# An antibody Fv against archaeal NusA

This site on the probable transcription termination protein NusA, from Archaea, posed a mixed chemical problem. Long, flexible arginines crowded its helices and neighbouring segments, interspersed with glutamates, glycines and aliphatic side chains.

Target sequence: MRKVVLDTKTMQTIALFEKQTRAAIKDCIVTDDQVVFIVEEGEIAKAIGKGGSNVRELERRLRKRIRVIEFSPTLERFVLNVISPLEVKSIRVDGDKVFLDAKDLKTRGLLIGRGASNLRFFESIIKRYYPIEELRVS

Starting Fv: VH: EVQLVQSGAEVKKPGASVKVSCKASGYGFLDYQIHWVRQAPGQGLEWIGGIYLAYGLPVYRRKFQGRVTMTADTSTSTVYMELSSLRSEDTAVYYCARILFDGSNPVWGQGTLVTVSS VL: DVQVTQSPSSLSASVGDRVTITCRSSQSVLDLDGFNYLSWYLHKPGKAPQLLIYEASKRASGVPDRFSGSGSGTDFTLTISSLQPEDFATYYCMQNLETPYTFGQGTKVEIK

In silico complex, binder last:
């Protein structure tokens, strides 16, 4: 089931991505300062391109930073992909809550971000595919 | 404010390696690319390579391929450039820089002098 | 790779002179969306490079209006309308359309 509510801008962005990368796209989220592409499992290398060539070209054409995230059909792997390259010691799933055990205090701060902005962003991405209530950092 | 602070000057012998650090602050470290540029005495600016931090993906100029390694440590917000098999012509000031896709608002480190004495 | 070539390699000028430096790329740095990926930098010994112009003609924040950039595609010009004492430096064009990013060989502007 497709979860994306597509407006014209998002559809044009998806078409550009597919033309540029030939990677199987699952989702596209356009924000003020970046575009997030979620690609099918196994498609991330193609989406990025050799030497980052596809990301660079997409950045130029979209005039925004690009983030590419690989989808995973398992919750824990998808969480790791969403927060990558930030490292956690463990992930604990308790009901519909997900708890991240950050590697150290600096990583905890990066996972949370100013005003929890990073944490809410990661959570919003995960919620598109998994029925979690909350993402938390221990 | 956005800053890139580099490690101090180094003196090395030919054949050795050098690892220069570049510590970032004041911005989303993973959101941008870091590039390395050098200037040898009496020479122009030369791009060495860059690293896509979100993917851990370095891109190197061909002439440095096989001698340069760029890495990052997210826990310290630090990028590293290691240059091996040093020669006297590698004597230069090495800069790290955050260069945006459109070329606007670059942030440059203060530079690190690497001297390779024969 | 995209190569960029500057002219002249050096020049002598007096305070108040109009200075023009050219940059030519081996292939177009104009993207299909109408932007030129060409920057101009000022560099003085012992200091980090300082951005003057990006996207061929856009002045960086805090750069005096005596600096202007023009051109498109393969041919670009940096103009200093009235040279000031602090403008004696080496100037570089740089393309950032594709890796490897490349700098011109530099133009040294010296006091006459």
């Amino acid at each position: 089931m497709r979860k994306v509510v597509l407006d014209t801008k998002t559809m044009q962005t998806i078409a550009l991505f597919e033309k540029q990368t030939r990677a199987a796209i699952k989702d596209c989220i356009v924000t003020d300062d970046q575009v997030v592409f979620i690609v099918e499992e196994g498609e991330i290398a193609k989406a990025i391109g050799k030497g980052g060539s596809n990301v660079r070209e997409l950045e130029r054409r979209l005039r925004k930073r690009i983030r590419v995230i690989e989808f995973s059909p398992t919750l824990e792997r998808f969480v790791l992909n969403v927060i990558s390259p930030l490292e956690v010691k463990s992930i604990r799933v308790d009901g519909d809550k997900v708890f991240l055990d950050a590697k150290d205090l600096k990583t905890r701060g990066l996972l949370i971000g100013r005003g929890a902005s990073n944490l809410r962003f990661f959570e919003s991405i995960i919620k598109r595919y998994y029925p979690i209530e909350e993402l938390r950092v221990s | 404010e956005v800053q890139l602070v580099q490690s101090g000057a180094e003196v090395k012998k030919p054949g050795a390696s050098v690892k220069v650090s570049c510590k970032a602050s004041g911005y989303g470290f993973l959101d941008y690319q870091i590039h390395w540029v050098r200037q040898a005495p009496g020479q122009g600016l030369e791009w060495i390579g860059g690293i896509y931090l979100a993917y851990g993906l370095p891109v190197y100029r061909r002439k440095f391929q096989g001698r340069v390694t760029m890495t990052a440590d997210t826990s310290t917000s630090t990028v590293y450039m290691e240059l091996s098999s040093l020669r006297s012509e590698d004597t230069a000031v090495y800069y790290c820089a955050r260069i945006l896709f459109d070329g606007s608002n670059p942030v440059w480190g203060q530079g690190t002098l690497v001297t390779v004495s024969s | 790779d995209v190569q960029v070539t500057q002219s002249p390699s050096s020049l002598s000028a007096s305070v108040g002179d109009r200075v023009t430096i050219t940059c030519r790329s081996s292939q177009s740095v104009l993207d299909l969306d109408g932007f030129n990926y060409l920057s101009w930098y000022l560099h003085k010994p012992g200091k980090a490079p300082q951005l003057l112009i990006y996207e061929a003609s856009k002045r960086a924040s805090g750069v005096p209006d005596r600096f202007s950039g023009s051109g498109s595609g393969t041919d670009f010009t940096l103009t200093i309308s009235s040279l000031q004492p602090e403008d004696f430096a080496t100037y570089y064009c740089m393309q950032n359309l594709e890796t490897p990013y490349t700098f011109g060989q530099g133009t040294k502007v010296e006091i006459k």

All structures and binding outcomes here were computed predictions, and none was measured. Antibody residues are labelled heavy or light and numbered sequentially along each chain. Each variant was compared with the parent, the best design up to that point.

## 1. Heavy L57V

Heavy L57V was expected to make binding much stronger, and the variant became the parent. Valine kept leucine's contact with target G51. Nearby, heavy Y52 switched its hydrogen bond from target R56 to E59, heavy Y55 reached target V55, and light T99 met target R56. The shorter side chain may have let CDR-H2 settle more closely.

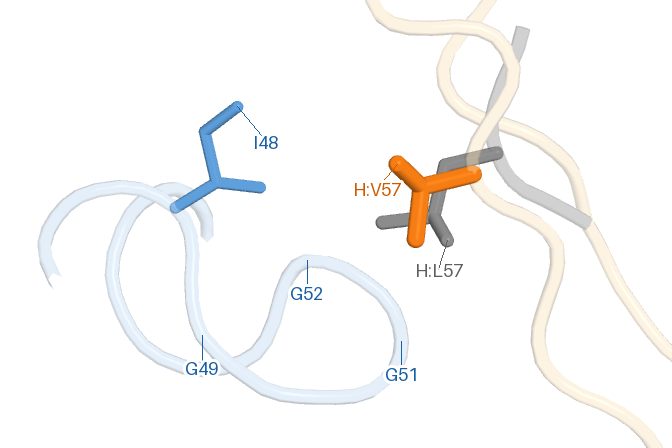
Heavy L57V near target I48, G49, G51 and G52, with the old side chain gray, the new one orange and target residues blue. Each close-up shows one of several predicted models, with close polar atoms joined by dashes; the text goes by what most predictions agree on, which may be fewer bonds.

## 2. Light F35Q

With light F35Q, predicted affinity fell below the parent's. Phenylalanine had rested against target R63, whereas glutamine scarcely reached it. A new salt bridge from light D33 to that arginine apparently did not make up for the lost packing.

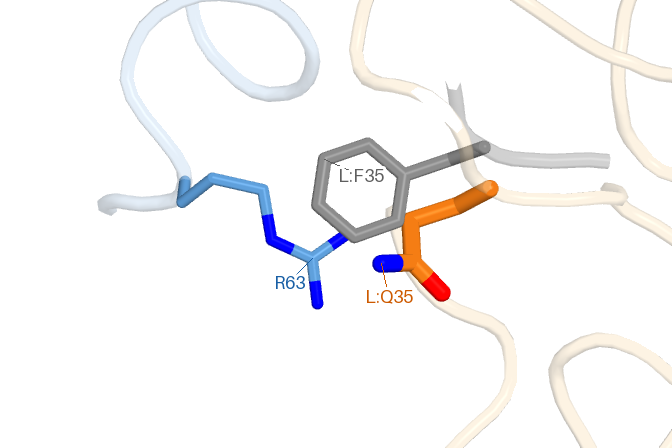
Light F35Q beside target R63.

## 3. Light F35Y

Modelling light F35Y suggested unchanged binding, and the parent stayed. Tyrosine lay against target R63 as phenylalanine had, and its hydroxyl added no evident interaction.

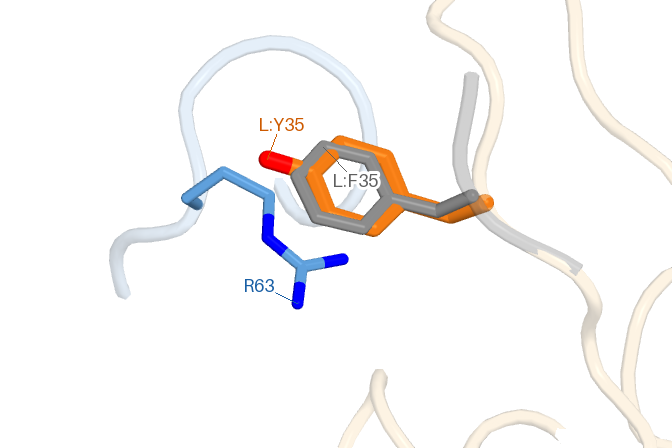
Light F35Y beside target R63.

## 4. Heavy Y52D

The predicted effect of heavy Y52D was a large loss of binding. Tyrosine had covered target G52, V55, R56 and E59 while hydrogen-bonding to E59. The aspartate variant could not be placed reliably, so lost bulk and repulsion from that glutamate were only plausible explanations.

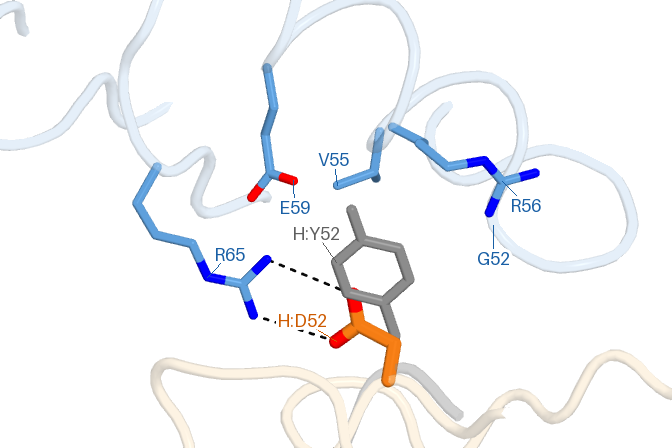
Heavy Y52D with target G52, V55, R56, E59 and R65.

## 5. Heavy Q33S

Heavy Q33S was expected to make binding neither stronger nor weaker, and was not kept. Glutamine had only grazed target R56 and serine made no lasting contact, so there was probably little to lose in this parent.

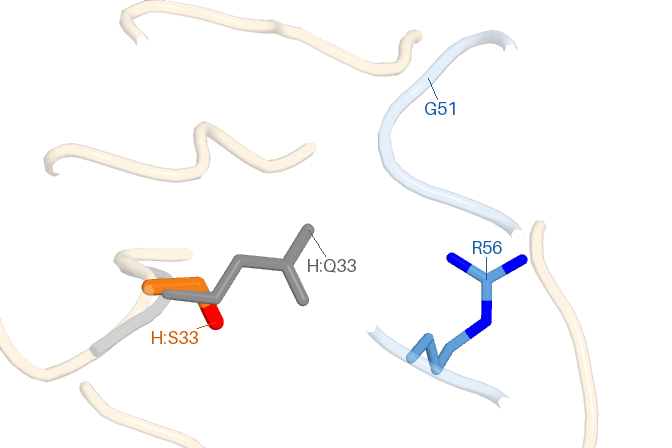
Heavy Q33S near target G51 and R56.

## 6. Light F35Y and light L97F

With light F35Y and L97F together, predicted affinity held level, and the parent stayed. Light Y35 still met target R63, while light F97 preserved both the packing and the backbone hydrogen bond to target R60. Elsewhere, heavy Y27 reached target G113 and light T99 left target R56.

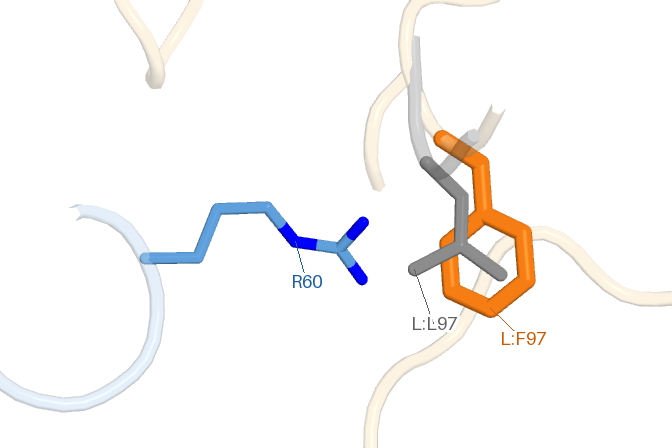
Light L97F beside target R60.

## 7. Light F35L and light L97R

Modelling light F35L with L97R suggested poorer binding. Light L35 still touched target R63. Light R97 kept the backbone hydrogen bond to target R60 but lost the packing, perhaps because the positive side chains avoided each other. Neither mutation was tested alone, so blame could not be assigned.

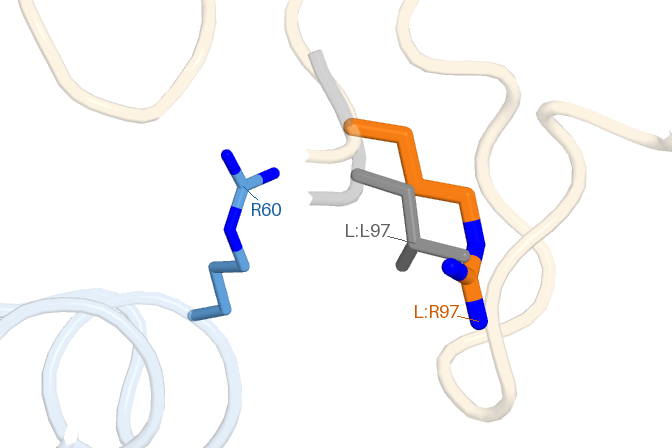
Light L97R beside target R60.

## 8. Heavy Y52R

The computed effect of heavy Y52R was sharply reduced binding. Arginine formed a salt bridge with target E59 and still touched V55, but gave up tyrosine's packing against G52, R56 and E59. Heavy Y55 also lost target V55, and light T99 lost target R56. Charge pairing seemed a poor substitute for the ring's fit.

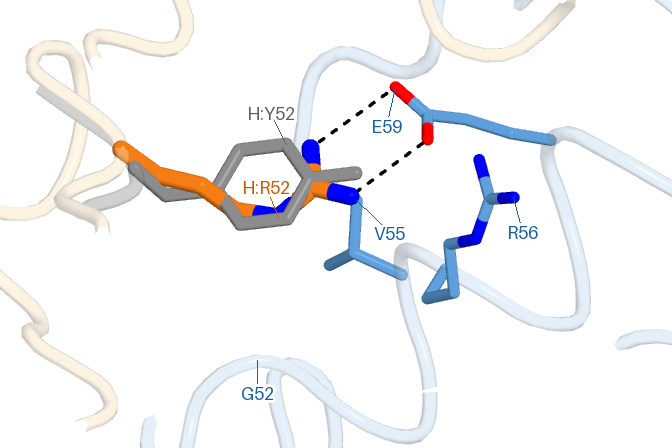
Heavy Y52R among target G52, V55, R56 and E59.

## 9. Heavy Y52W and heavy A54R

There was reason to expect weaker binding from heavy Y52W combined with A54R. Tryptophan retained target V55 and R56 but lost G52 and E59, including the hydrogen bond. Heavy R54 lay against target R67, bringing like charges together. Either mutation could have contributed to the decline.

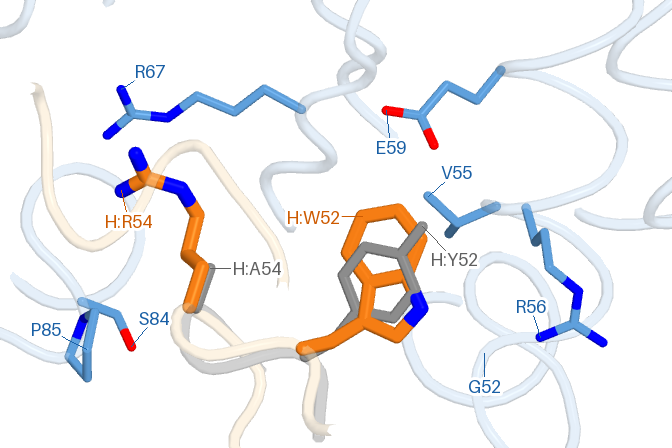
Heavy Y52W and A54R with target G52, V55, R56, E59 and R67.

## 10. Heavy D31L

With heavy D31L, predicted affinity dropped far below the parent's. Aspartate had formed salt bridges with target R65 and R67, and leucine touched both without offsetting their charge. That loss was the likely cause, although heavy L30 also slipped away from target P85.

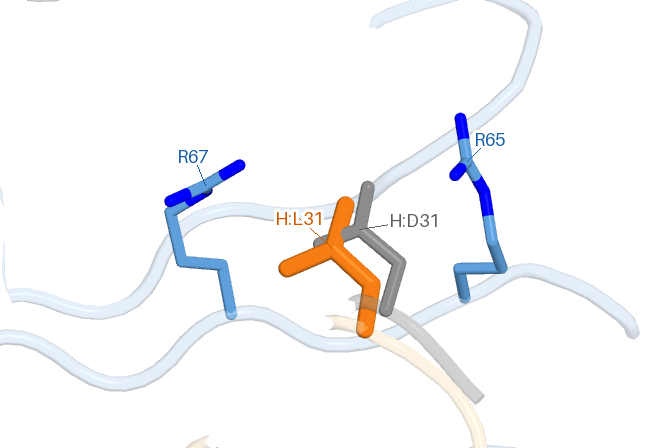
Heavy D31L beside target R65 and R67.

## 11. Heavy D31E

Modelling heavy D31E suggested essentially unchanged binding, and aspartate stayed. Glutamate preserved the salt bridge to target R65, though not the one to R67. Set beside the leucine result, this implied that negative charge mattered more here than side-chain length.

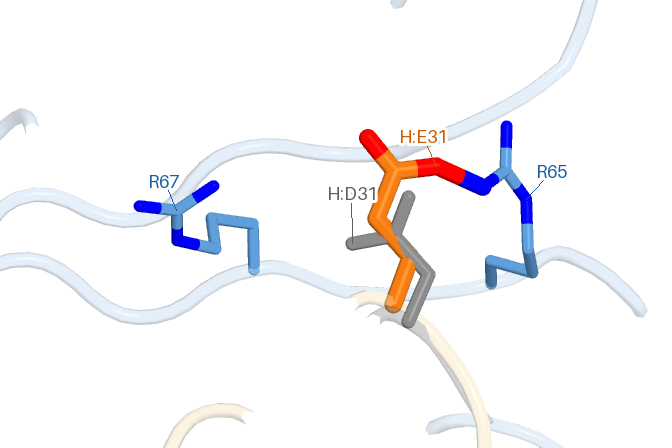
Heavy D31E beside target R65 and R67.

## 12. Light L32E

The predicted effect of light L32E was improved binding, and this variant became the parent. Leucine had merely brushed target R61, whereas glutamate lay along it and formed salt bridges with both R60 and R61. Heavy Q33 also gained a hydrogen bond to target R56. These gains apparently outweighed the lost backbone hydrogen bond from light L97 to target R60.

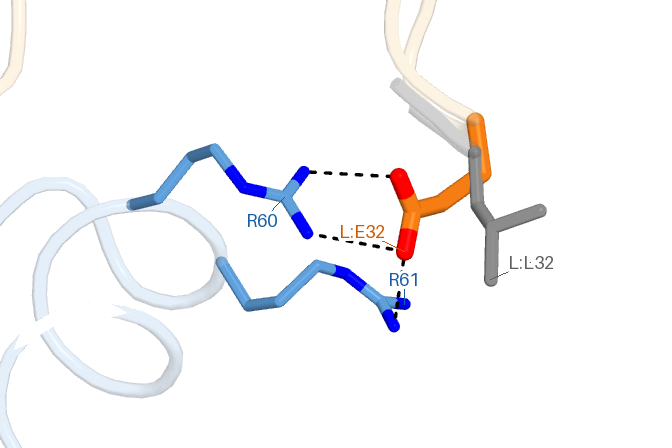
Light L32E beside target R60 and R61.

## 13. Heavy A54R and light T99V

Heavy A54R with light T99V was expected to strengthen binding, and both passed into the new parent. Alanine had hardly reached target P85, while arginine lay against target R67 despite their shared charge, as stacked guanidinium groups can. Light V99 kept threonine's contact with target R56. Heavy Y52 gained a hydrogen bond to that residue's backbone, and heavy T74 lost target P85. No variant isolated either mutation, so the gain belonged to the pair.

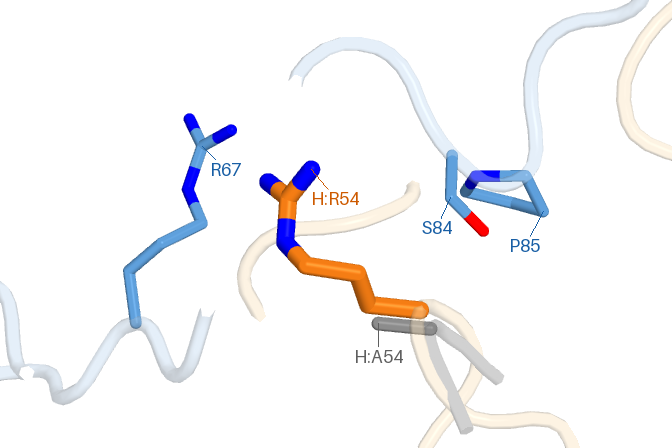
Heavy A54R near target R67, S84 and P85.

## 14. Heavy Y55M

With heavy Y55M, predicted affinity was greatly diminished. Methionine still reached target I48 and V55 but lost V68, including tyrosine's hydrogen bond to its backbone. The salt bridge from light E32 to target R60 also disappeared. Hydrophobic bulk alone seemed unable to replace a ring anchored to the strand.

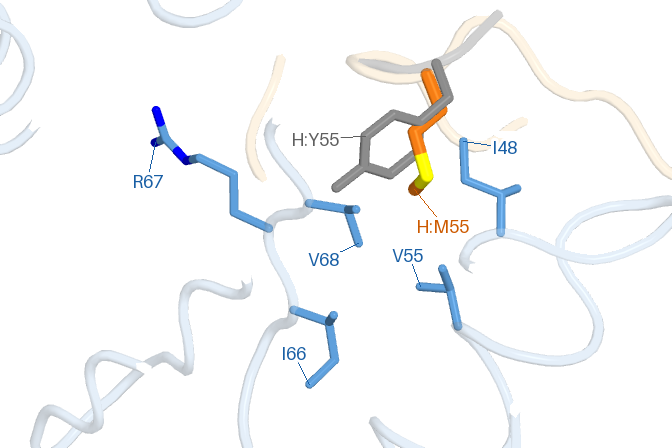
Heavy Y55M among target I48, V55, I66, R67 and V68.

## 15. Light F35Y

Modelling light F35Y on the current parent again suggested unchanged binding, and phenylalanine stayed. Either ring rested against target R63, consistent with the hydroxyl being dispensable.

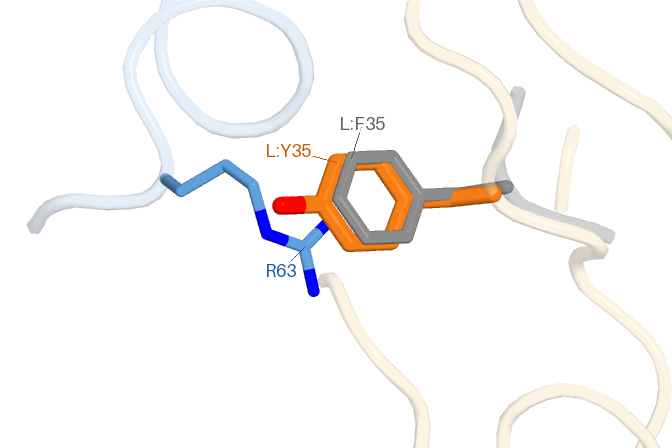
Light F35Y next to target R63.

## 16. Heavy Y52R

The computed effect of heavy Y52R on this parent was reduced binding. Arginine again paired with target E59 and touched V55, but surrendered tyrosine's broader packing and its hydrogen bond to the R56 backbone. New contacts elsewhere, including a hydrogen bond from heavy R54 to the backbone of target S84, apparently did not compensate.

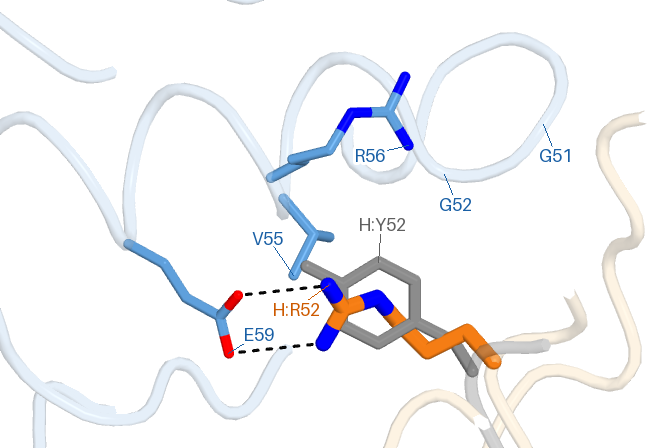
Heavy Y52R among target G51, G52, V55, R56 and E59.

## 17. Heavy V57S

Heavy V57S was expected to leave binding about where it was, and valine stayed. Serine maintained the contact with target G51. Since valine had far outperformed leucine, compactness probably mattered more here than hydrophobicity.

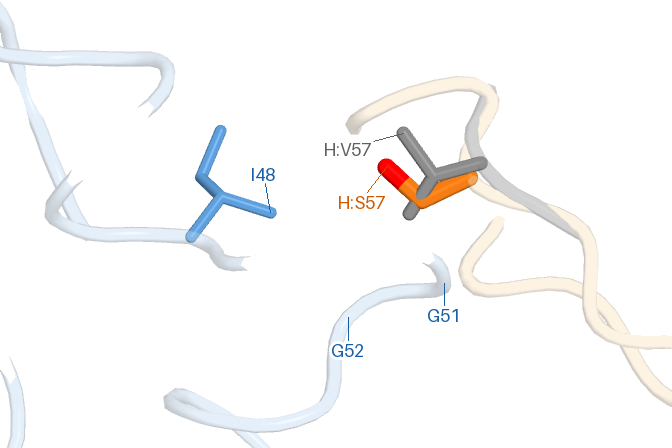
Heavy V57S near target I48, G51 and G52.

## The final design and what the target wants

The best design was variant 13, which carried heavy A54R and L57V with light L32E and T99V. It was predicted to bind far better than the start, through a confidently modelled interface.

Final Fv: VH: EVQLVQSGAEVKKPGASVKVSCKASGYGFLDYQIHWVRQAPGQGLEWIGGIYLRYGVPVYRRKFQGRVTMTADTSTSTVYMELSSLRSEDTAVYYCARILFDGSNPVWGQGTLVTVSS VL: DVQVTQSPSSLSASVGDRVTITCRSSQSVLDEDGFNYLSWYLHKPGKAPQLLIYEASKRASGVPDRFSGSGSGTDFTLTISSLQPEDFATYYCMQNLEVPYTFGQGTKVEIK

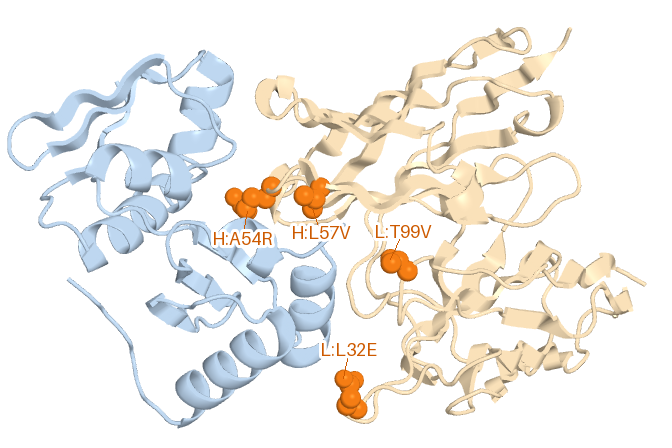
The whole final complex, with the target pale blue, the binder pale orange and side chains that differ from the start as orange spheres.

The predictions favored an interface built on tyrosines at heavy 52 and 55, each combining broad packing with hydrogen bonding. Heavy Y52 engaged the target helix around V55, R56 and E59, while heavy Y55 reached target I48, V55 and the backbone of V68. Beside them, heavy 57 did best with a compact residue, valine or serine, against target G51.

Around that core, the predictions favored acids facing the arginines: aspartate or glutamate at heavy 31 for target R65, and glutamate at light 32 for target R60 and R61, supported in the final model by light D31 and D33. The arginines also offered packing surfaces, suiting phenylalanine or tyrosine at light 35 and leucine or phenylalanine at light 97. Heavy R54 and light V99 were supported only as a pair.

The changes to avoid were replacing either core tyrosine, removing the charge at heavy 31, and trading the ring at light 35 for glutamine. A new salt bridge was not enough to improve predicted binding when it came at the cost of a well-seated aromatic ring.